Editing a Minibinder Against Thioredoxin

The target is thioredoxin from Callosobruchus maculatus.

Target sequence: MVTPVKGKEELESHLRSAGKKLVVVEFYASWCHTCQKMGQKFEEVKNEFPDVIFLKVDVDENVELSQEYEITNMPTYILFKRNEVVGSFTGNKVETLSKLITQKLLGQN

Starting binder sequence: MSLFERFKLYRDPEEIALDPDDRVVRVRPPKERKDGKRRRVRFNVLIDLSNEDYSEEEQREIRESVKRELQEYFLKEFGAVVEVNVFISVPD

Folding the sequences together gives this model.
């Protein structure tokens, strides 16, 4: 099950503890229909990539985070590596998200 | 044209629905106070656009217009300064 995050400090703690692992954060709202469908698929993606850390942020509970990362469309996925944003995806195609994750895993410096 | 003339605006303290171009825009009311202190009123607005012909620029203009008109409405009608965060849902 993808780990929910409450607040900026908790997100930053996860990012610090991830070391060199890729972190994928889903920004969503519980009343967003597309987010509900993608959230189910996101759980399956988590199982496909056991060495990737998966988090989710409810924008209704985390307005500061949604503003910090300038979330304007939902769902949006932000990928972090070594505490830095390395990519983002906004869309409804889980295959595109999986390809992006694979790309960022292969694109190690 | 005002927000009320372009959209169905339901005056419910917990829910406002707007219908730009025959689409419903749902507005989530802010959460209740937790510690007895006065809270700023905040709205998280999700606009459900199924038509993929809107460019990023058009989407930005829609978000900014909805934000501005809601803020102006609450200021004028209730003397309330409100925070509005507007999101667009990716189509199904």
């Amino acid at each position: 099950m993808v780990t929910p995050v409450k607040g900026k400090e908790e997100l930053e703690s996860h990012l610090r503890s991830a070391g060199k692992k890729l972190v994928v954060v889903e920004f969503y709202a519980s009343w967003c229909h597309t987010c509900q469908k993608m959230g189910q698929k996101f759980e399956e993606v988590k199982n496909e990539f056991p060495d990737v850390i998966f988090l989710k942020v409810d924008v209704d509970e985390n307005v500061e985070l949604s503003q910090e990362y300038e979330i304007t469309n939902m769902p949006t996925y932000i990928l972090f590596k070594r505490n830095e944003v390395v990519g983002s995806f906004t869309g409804n195609k889980v295959e595109t998200l999986s390809k992006l994750i694979t790309q960022k895993l292969l694109g190690q410096n | 044209m005002s927000l009320f003339e372009r959209f169905k605006l339901y005056r419910d303290p917990e829910e406002i629905a707007l219908d730009p171009d025959d689409r419903v825009v749902r507005v989530r009311p802010p959460k209740e106070r937790k510690d007895g202190k006065r809270r700023r009123v905040r709205f998280n607005v999700l606009i459900d656009l199924s038509n993929e012909d809107y460019s990023e620029e058009e989407q930005r203009e829609i978000r900014e217009s909805v934000k501005r008109e809601l803020q102006e409405y609450f200021l004028k009608e209730f003397g309330a300064v409100v925070e509005v965060n507007v999101f667009i849902s990716v189509p199904d």

All structures and binding effects described here are computed predictions rather than measurements.

The first mutant has valine in place of the binder's Pro30 and glutamate in place of its Ser89. Our calculations indicate that the pair strongly favors complex formation. Pro30, in a loop, has no stable contact, whereas valine rests against target Val63. Ser89, on strand 3, only grazes the target, whereas glutamate lies against target Cys32 and Thr34 and hydrogen-bonds to the backbone of His33 and Thr34 and to the Thr34 side chain. A carboxylate suits such hydrogen-bond donors, though either edit may supply the gain. This mutant becomes the running best.

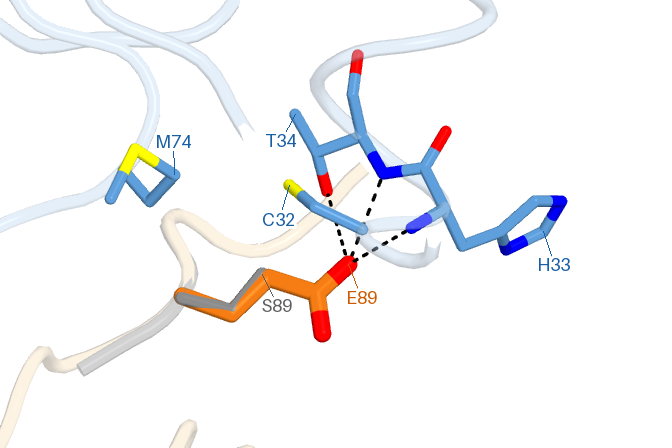
Glutamate (orange) in place of Ser89 (gray), with target Cys32, His33, Thr34 and Met74 (blue). In every panel, a dashed line is a polar contact in that particular model; a bond that most other predictions lack is treated as absent in the text.

When you put glutamate in place of Phe87 and leucine in place of Asp92, the binder's predicted affinity falls sharply. In the running best, Phe87 on strand 3 nestles among target Val59, Ser66, Ile71, Thr72 and Met74, while the binder's terminal Asp92 forms a salt bridge with target Lys37. The mutant cannot be placed reliably on the target. Charge in a largely nonpolar patch and a lost ion pair are both plausible causes.

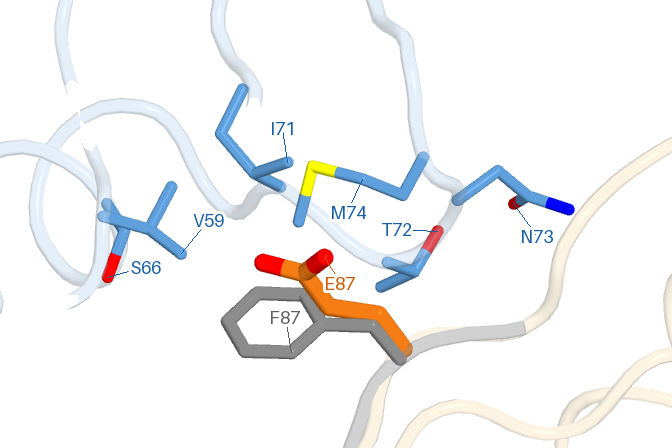
Glutamate in place of Phe87, overlaid on the earlier pose, with target Val59, Ile71 and Met74.

With glutamine in place of Glu14 and serine in place of Glu89, the binder is predicted to bind more loosely. Loop position 14 has no lasting contact in either form. The restored serine gives up the hydrogen bonds to target His33 and Thr34, which again suggests that the longer, charged side chain is useful, although it is not tested alone. Glu89 stays.

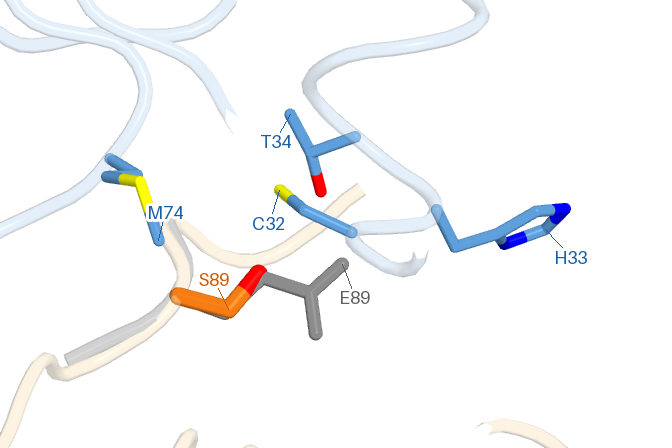
Serine in place of Glu89, with target Cys32, His33, Thr34 and Met74.

Our calculations indicate that lysine in place of the binder's Arg33 is roughly neutral toward complex formation. The loop arginine forms a salt bridge with target Glu64, while lysine merely brushes target Glu61. That bridge apparently adds little, as is common where water competes for the charges. The edit is not kept.

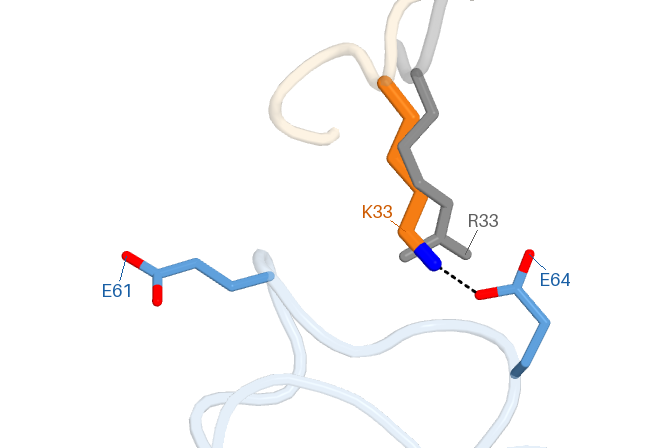
Lysine in place of Arg33, with target Glu61 and Glu64.

Put tyrosine in place of Asn44 and phenylalanine in place of Val90, and the binder's computed affinity drops steeply. Asn44, on strand 2, hydrogen-bonds to target Asp60 and the backbone of Val59. Val90, in the binder's tail, fits against target Thr34, Met74, Pro75, Gly91 and Asn92, with its backbone bonded to Thr34 and Met74. No dependable bound structure emerges for the mutant, so crowding by one or both rings is only an inference.

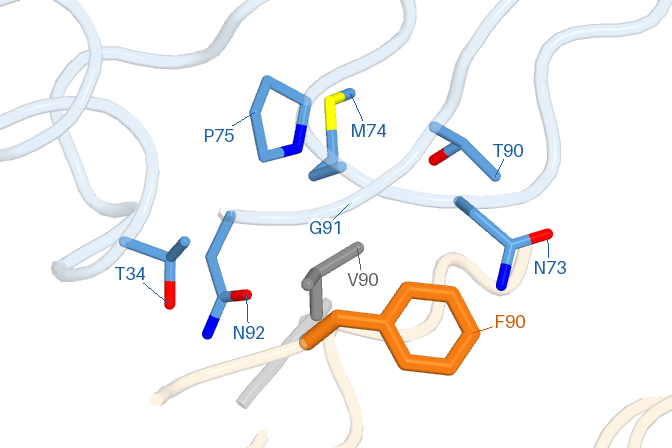
Phenylalanine in place of Val90, with target Thr34, Met74, Pro75, Gly91 and Asn92.

With glutamate in place of Arg26, the binder is expected to hold the target more loosely. In the running best, this strand 1 arginine lies against target Trp31, which glutamate scarcely reaches. An electron-rich indole ring is generally a better partner for a long cationic side chain than for a shorter anionic one, which may explain the loss.

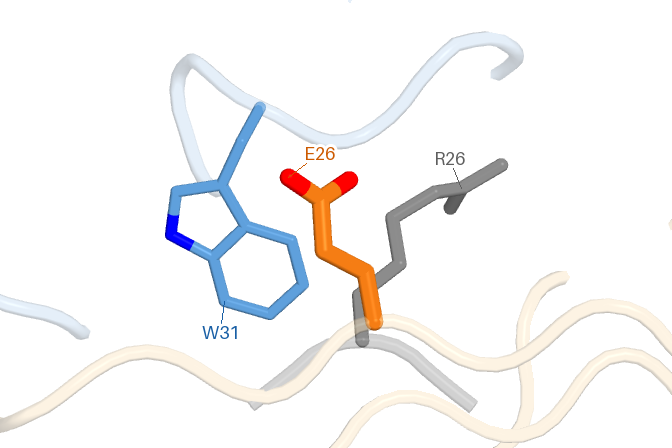
Glutamate in place of Arg26, with target Trp31.

Our calculations indicate that glutamine in place of Glu83, together with alanine in place of Phe87, strongly disfavors complex formation. Both sit on the binder's strand 3, where Glu83 hydrogen-bonds to target Gln67 and Phe87 covers the patch around target Val59 and Ile71. The mutant's binding geometry is uncertain. Glutamine can still form hydrogen bonds, whereas alanine cannot fill the space of a ring, so the missing phenylalanine is a plausible but unproven cause.

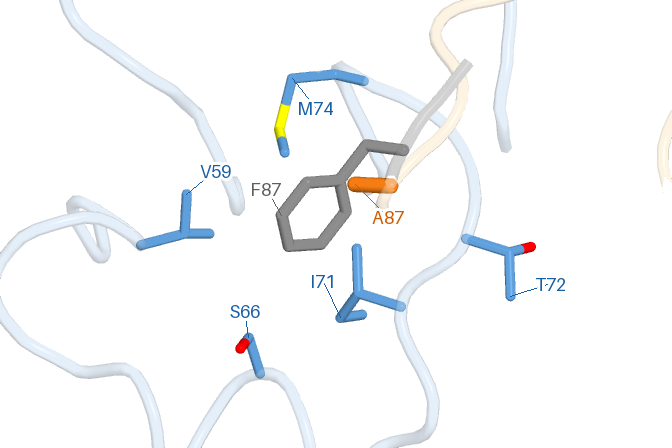
Alanine in place of Phe87, overlaid on the earlier pose, with target Val59, Ile71 and Met74.

When you put alanine in place of the binder's Val45, predicted affinity rises. Either side chain at this strand 2 position only skims target Trp31, and the gains appear elsewhere. Binder Arg26 adds a hydrogen bond to the backbone of Trp31, and binder Lys31 makes a backbone-to-backbone hydrogen bond with target Asp60 and settles against Glu61. The smaller residue perhaps lets the sheet and its adjoining loop seat better. This mutant becomes the running best.

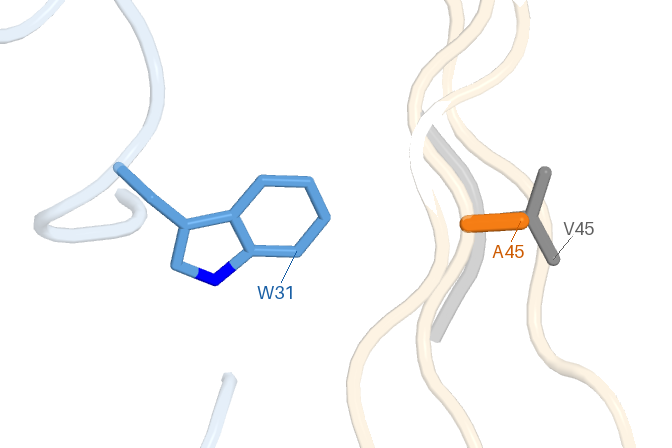
Alanine in place of Val45, with target Trp31.

With glycines in place of Asp12 and Pro13, the binder is predicted to bind much like the running best. Neither loop position engages the target before or after, and any added flexibility has no evident effect. The edits are not carried forward.

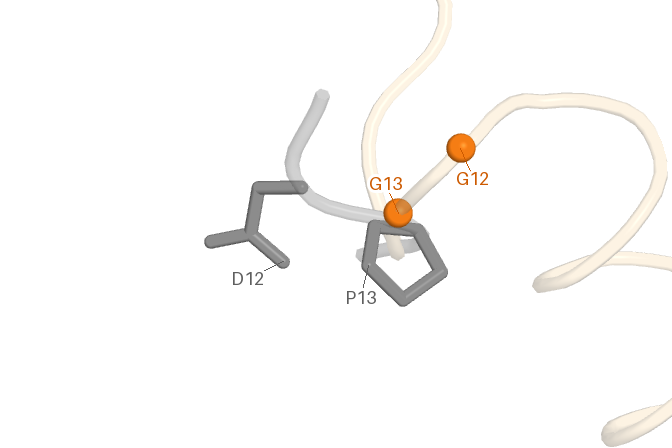
Glycines in place of Asp12 and Pro13, with the old binder overlaid on the new pose.

Our calculations indicate that valine in place of the binder's Asp22, with glutamate in place of its Gln59, favors complex formation. Loop position 22 makes no persistent contact, and position 59, on helix 2, hydrogen-bonds to target Asn73 in both forms. A charged acceptor may strengthen that bond, but the contacts alone do not explain the gain or assign it to either edit. Both join the running best.

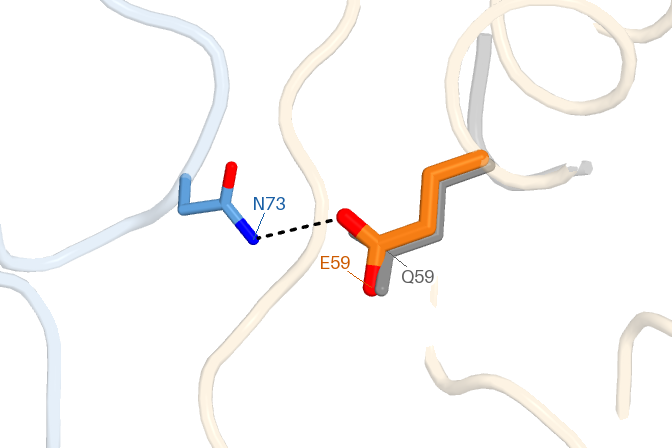
Glutamate in place of Gln59, with target Asn73.

When you put leucine in place of Phe4 and glutamate in place of Lys31, the binder's modelled affinity falls. Position 4, on helix 1, has no regular partner on the target. Lys31 has a backbone bond to target Asp60 and a salt bridge with Glu61, and glutamate loses both, only grazing target Val63. Binder Arg42 also loses its salt bridge with target Glu64. Repulsion from this acidic stretch is a reasonable inference, though the helix edit may contribute.

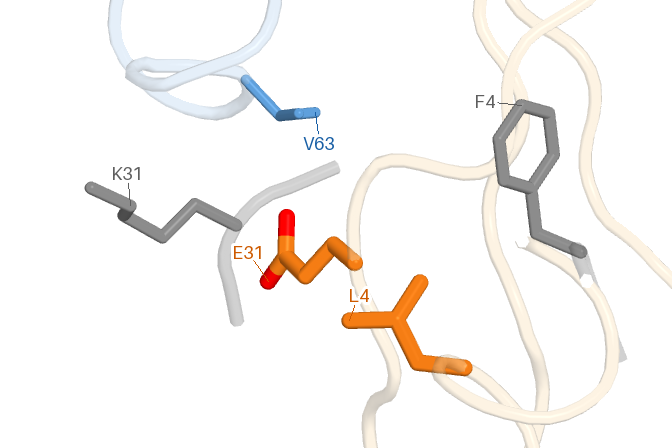
Glutamate in place of Lys31 and leucine in place of Phe4, with target Val63 and the old binder overlaid on the new pose.

With serine in place of Leu9 and threonine in place of Ser55, the binder is predicted to bind more weakly. Neither position, in helix 1 and a loop respectively, keeps contact with the target in either form, so the interface offers no explanation. Losing a leucine might disturb the binder's own packing.

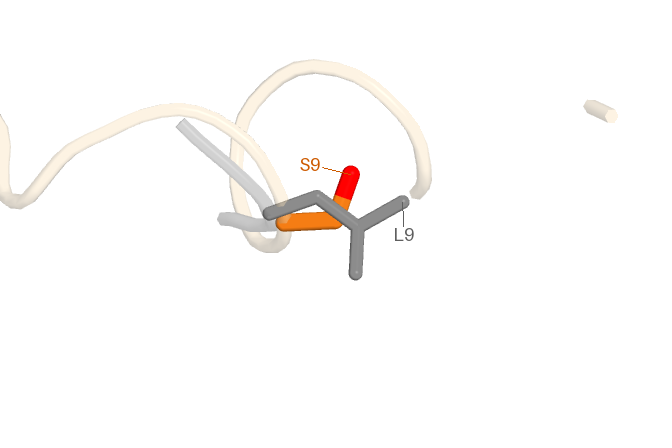
Serine in place of the binder's Leu9.

Our calculations indicate that threonine in place of Arg38 and isoleucine in place of Asn44 together greatly disfavor complex formation. The binder's loop position 38 has no stable contact either way. Isoleucine lies against target Trp31, Val59 and Asp60 but cannot reproduce the asparagine's hydrogen bonds. Binder Lys31 also loses its backbone bond to target Asp60, and binder Asn85 its bond to target Gln67. Nonpolar contact seems a poor substitute for a compact amide here, although the edits are not separated.

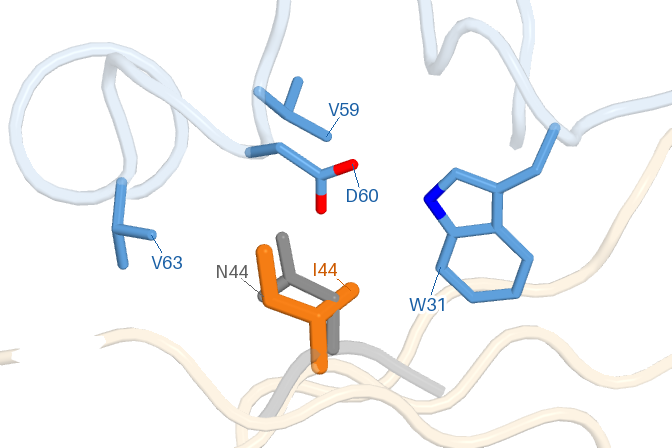
Isoleucine in place of Asn44, with target Trp31, Val59, Asp60 and Val63.

Put glutamate in place of Lys31 and alanine in place of Glu89, and the binder's expected affinity declines. The new glutamate leans on target Val63 instead of engaging Asp60 and Glu61, while alanine has no group to accept hydrogen bonds from the backbone of target His33 and Thr34. Binder Asp92 picks up bonds to target His33 and Asn92, apparently too little to compensate. Either edit could account for the decline.

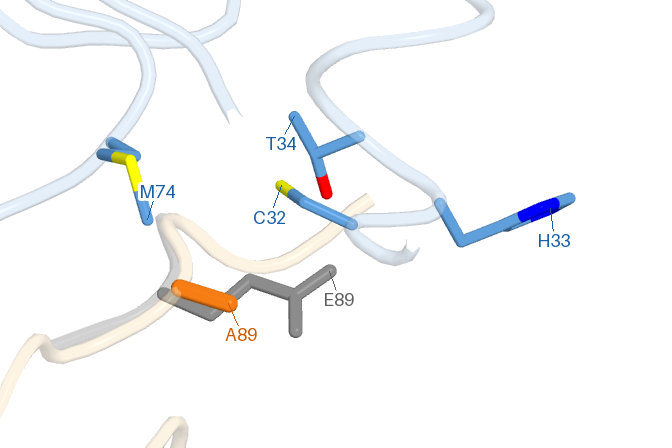
Alanine in place of Glu89, with target Cys32, His33, Thr34 and Met74.

With arginine in place of Lys8, the binder is computed to bind more loosely. Neither side chain at this helix 1 position has a lasting target contact, yet binder Glu59 loses its hydrogen bond to target Asn73. The effect seems indirect, and its route is unclear.

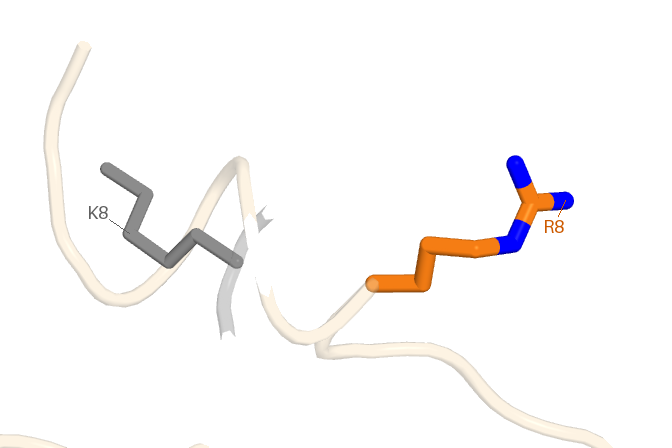
Arginine in place of Lys8, with the old binder overlaid on the new pose.

Our calculations indicate that histidine in place of the binder's Arg26 disfavors complex formation. Histidine still rests against target Trp31 but lacks the hydrogen bond to its backbone, and binder Arg42 loses its contacts with target Val63 and Glu64. Taken with the earlier glutamate, this suggests that position 26 benefits from arginine's reach and positive charge, beyond simply touching the ring.

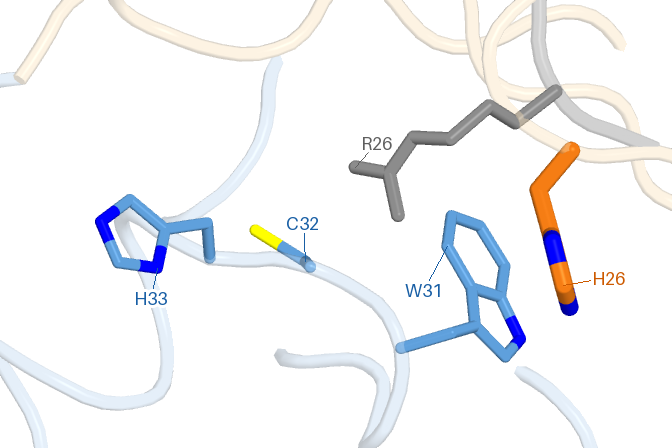
Histidine in place of Arg26, with target Trp31, Cys32 and His33.

When you put alanine in place of the binder's Val86, predicted affinity holds about level. Both residues make only glancing contact with target Thr72. Side chains alternate faces along a strand, so position 86 probably points away from the patch that its neighbour Phe87 occupies. The running best keeps valine.

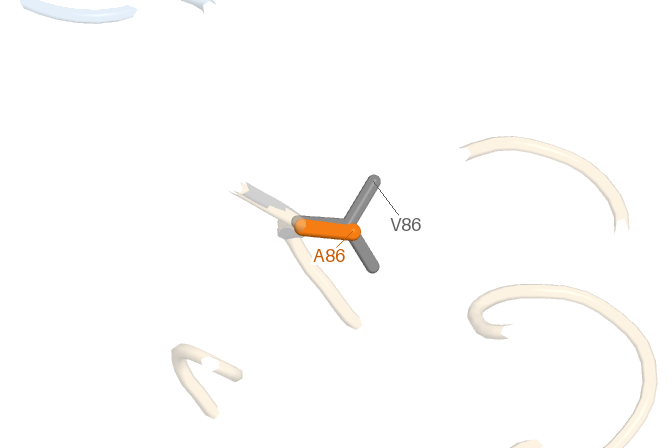
Alanine in place of the binder's Val86.

With leucine in place of Phe7 and lysine in place of Glu59, the binder is predicted to bind far more loosely. Position 7, on helix 1, has no consistent target contact in either form. Lysine abandons the hydrogen bond to target Asn73, and binder Arg26 loses its bond to the backbone of target Trp31. Unlike glutamine and glutamate, a charged lysine side chain cannot accept a hydrogen bond, which may matter, as may altered packing within the binder.

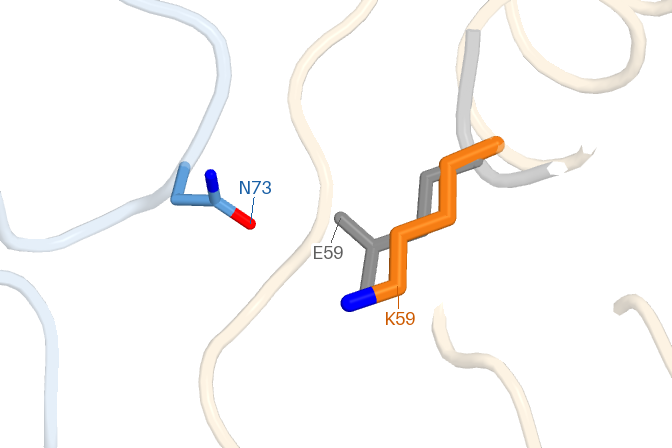
Lysine in place of Glu59, with target Asn73.

Our calculations indicate that leucine in place of the binder's Glu59, with tryptophan in place of its Phe87, strongly disfavors complex formation. Leucine loses the bond to target Asn73. Tryptophan keeps most of phenylalanine's contacts and hydrogen-bonds to the backbone of target Ile71, but no longer lies against Ser66. Binder Val30 and Lys31 also lose contacts with target Val63, Asp60 and Glu61. The larger ring may shift the binder, though its effect cannot be separated from the leucine's.

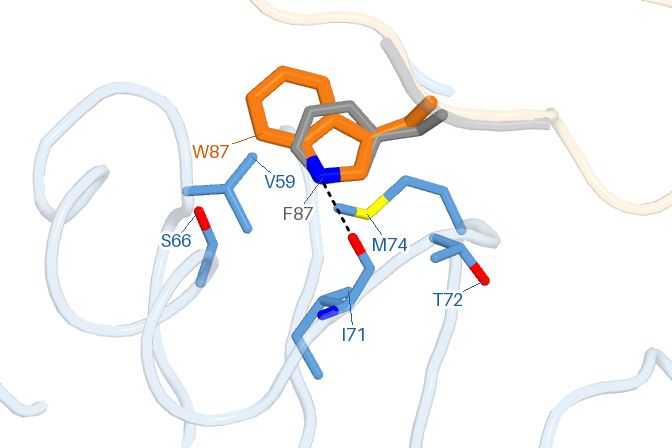
Tryptophan in place of Phe87, with target Val59, Ser66, Ile71, Thr72 and Met74.

The best design overall carries valine in place of Asp22 and of Pro30, alanine in place of Val45, and glutamate in place of Gln59 and of Ser89. It is predicted to bind far better than the start, and its interface is modelled with confidence.

Final binder sequence: MSLFERFKLYRDPEEIALDPDVRVVRVRPVKERKDGKRRRVRFNALIDLSNEDYSEEEEREIRESVKRELQEYFLKEFGAVVEVNVFIEVPD

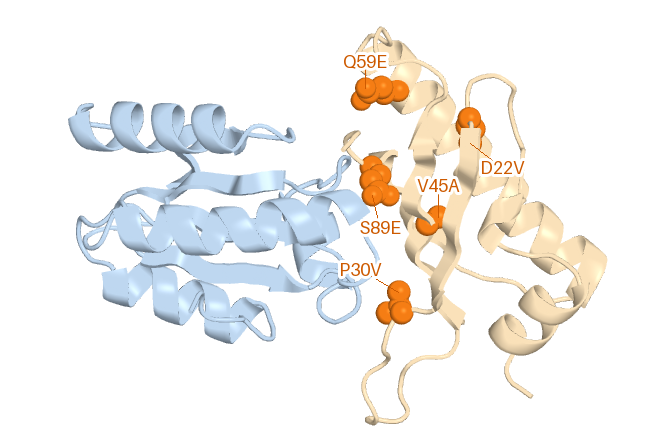
The whole final complex, with the target pale blue, the binder pale orange and the changed side chains as orange spheres.

Against this thioredoxin, the predictions favor a strand and tail that pair with the backbone of target Thr72 and Met74, here through binder Ile88 and Val90. Along that binder segment they favor phenylalanine at 87 for the largely nonpolar patch, glutamate at 89 for the backbone of target His33 and Thr34, and probably a compact nonpolar residue at 90 and an acid at 92. Elsewhere on the binder they favor arginine at 26 against target Trp31, valine at 30 against target Val63, lysine at 31 and asparagine at 44 beside target Asp60, a small residue at 45, and a hydrogen-bond acceptor at 59 for target Asn73. Of these preferences, only those at 26 and 45 rest on single edits. The predictions argue against acids at 26, 31 or 87, a much smaller or larger residue at 87, bulky replacements at 44 or 90, and assuming that positions without target contacts can be changed freely.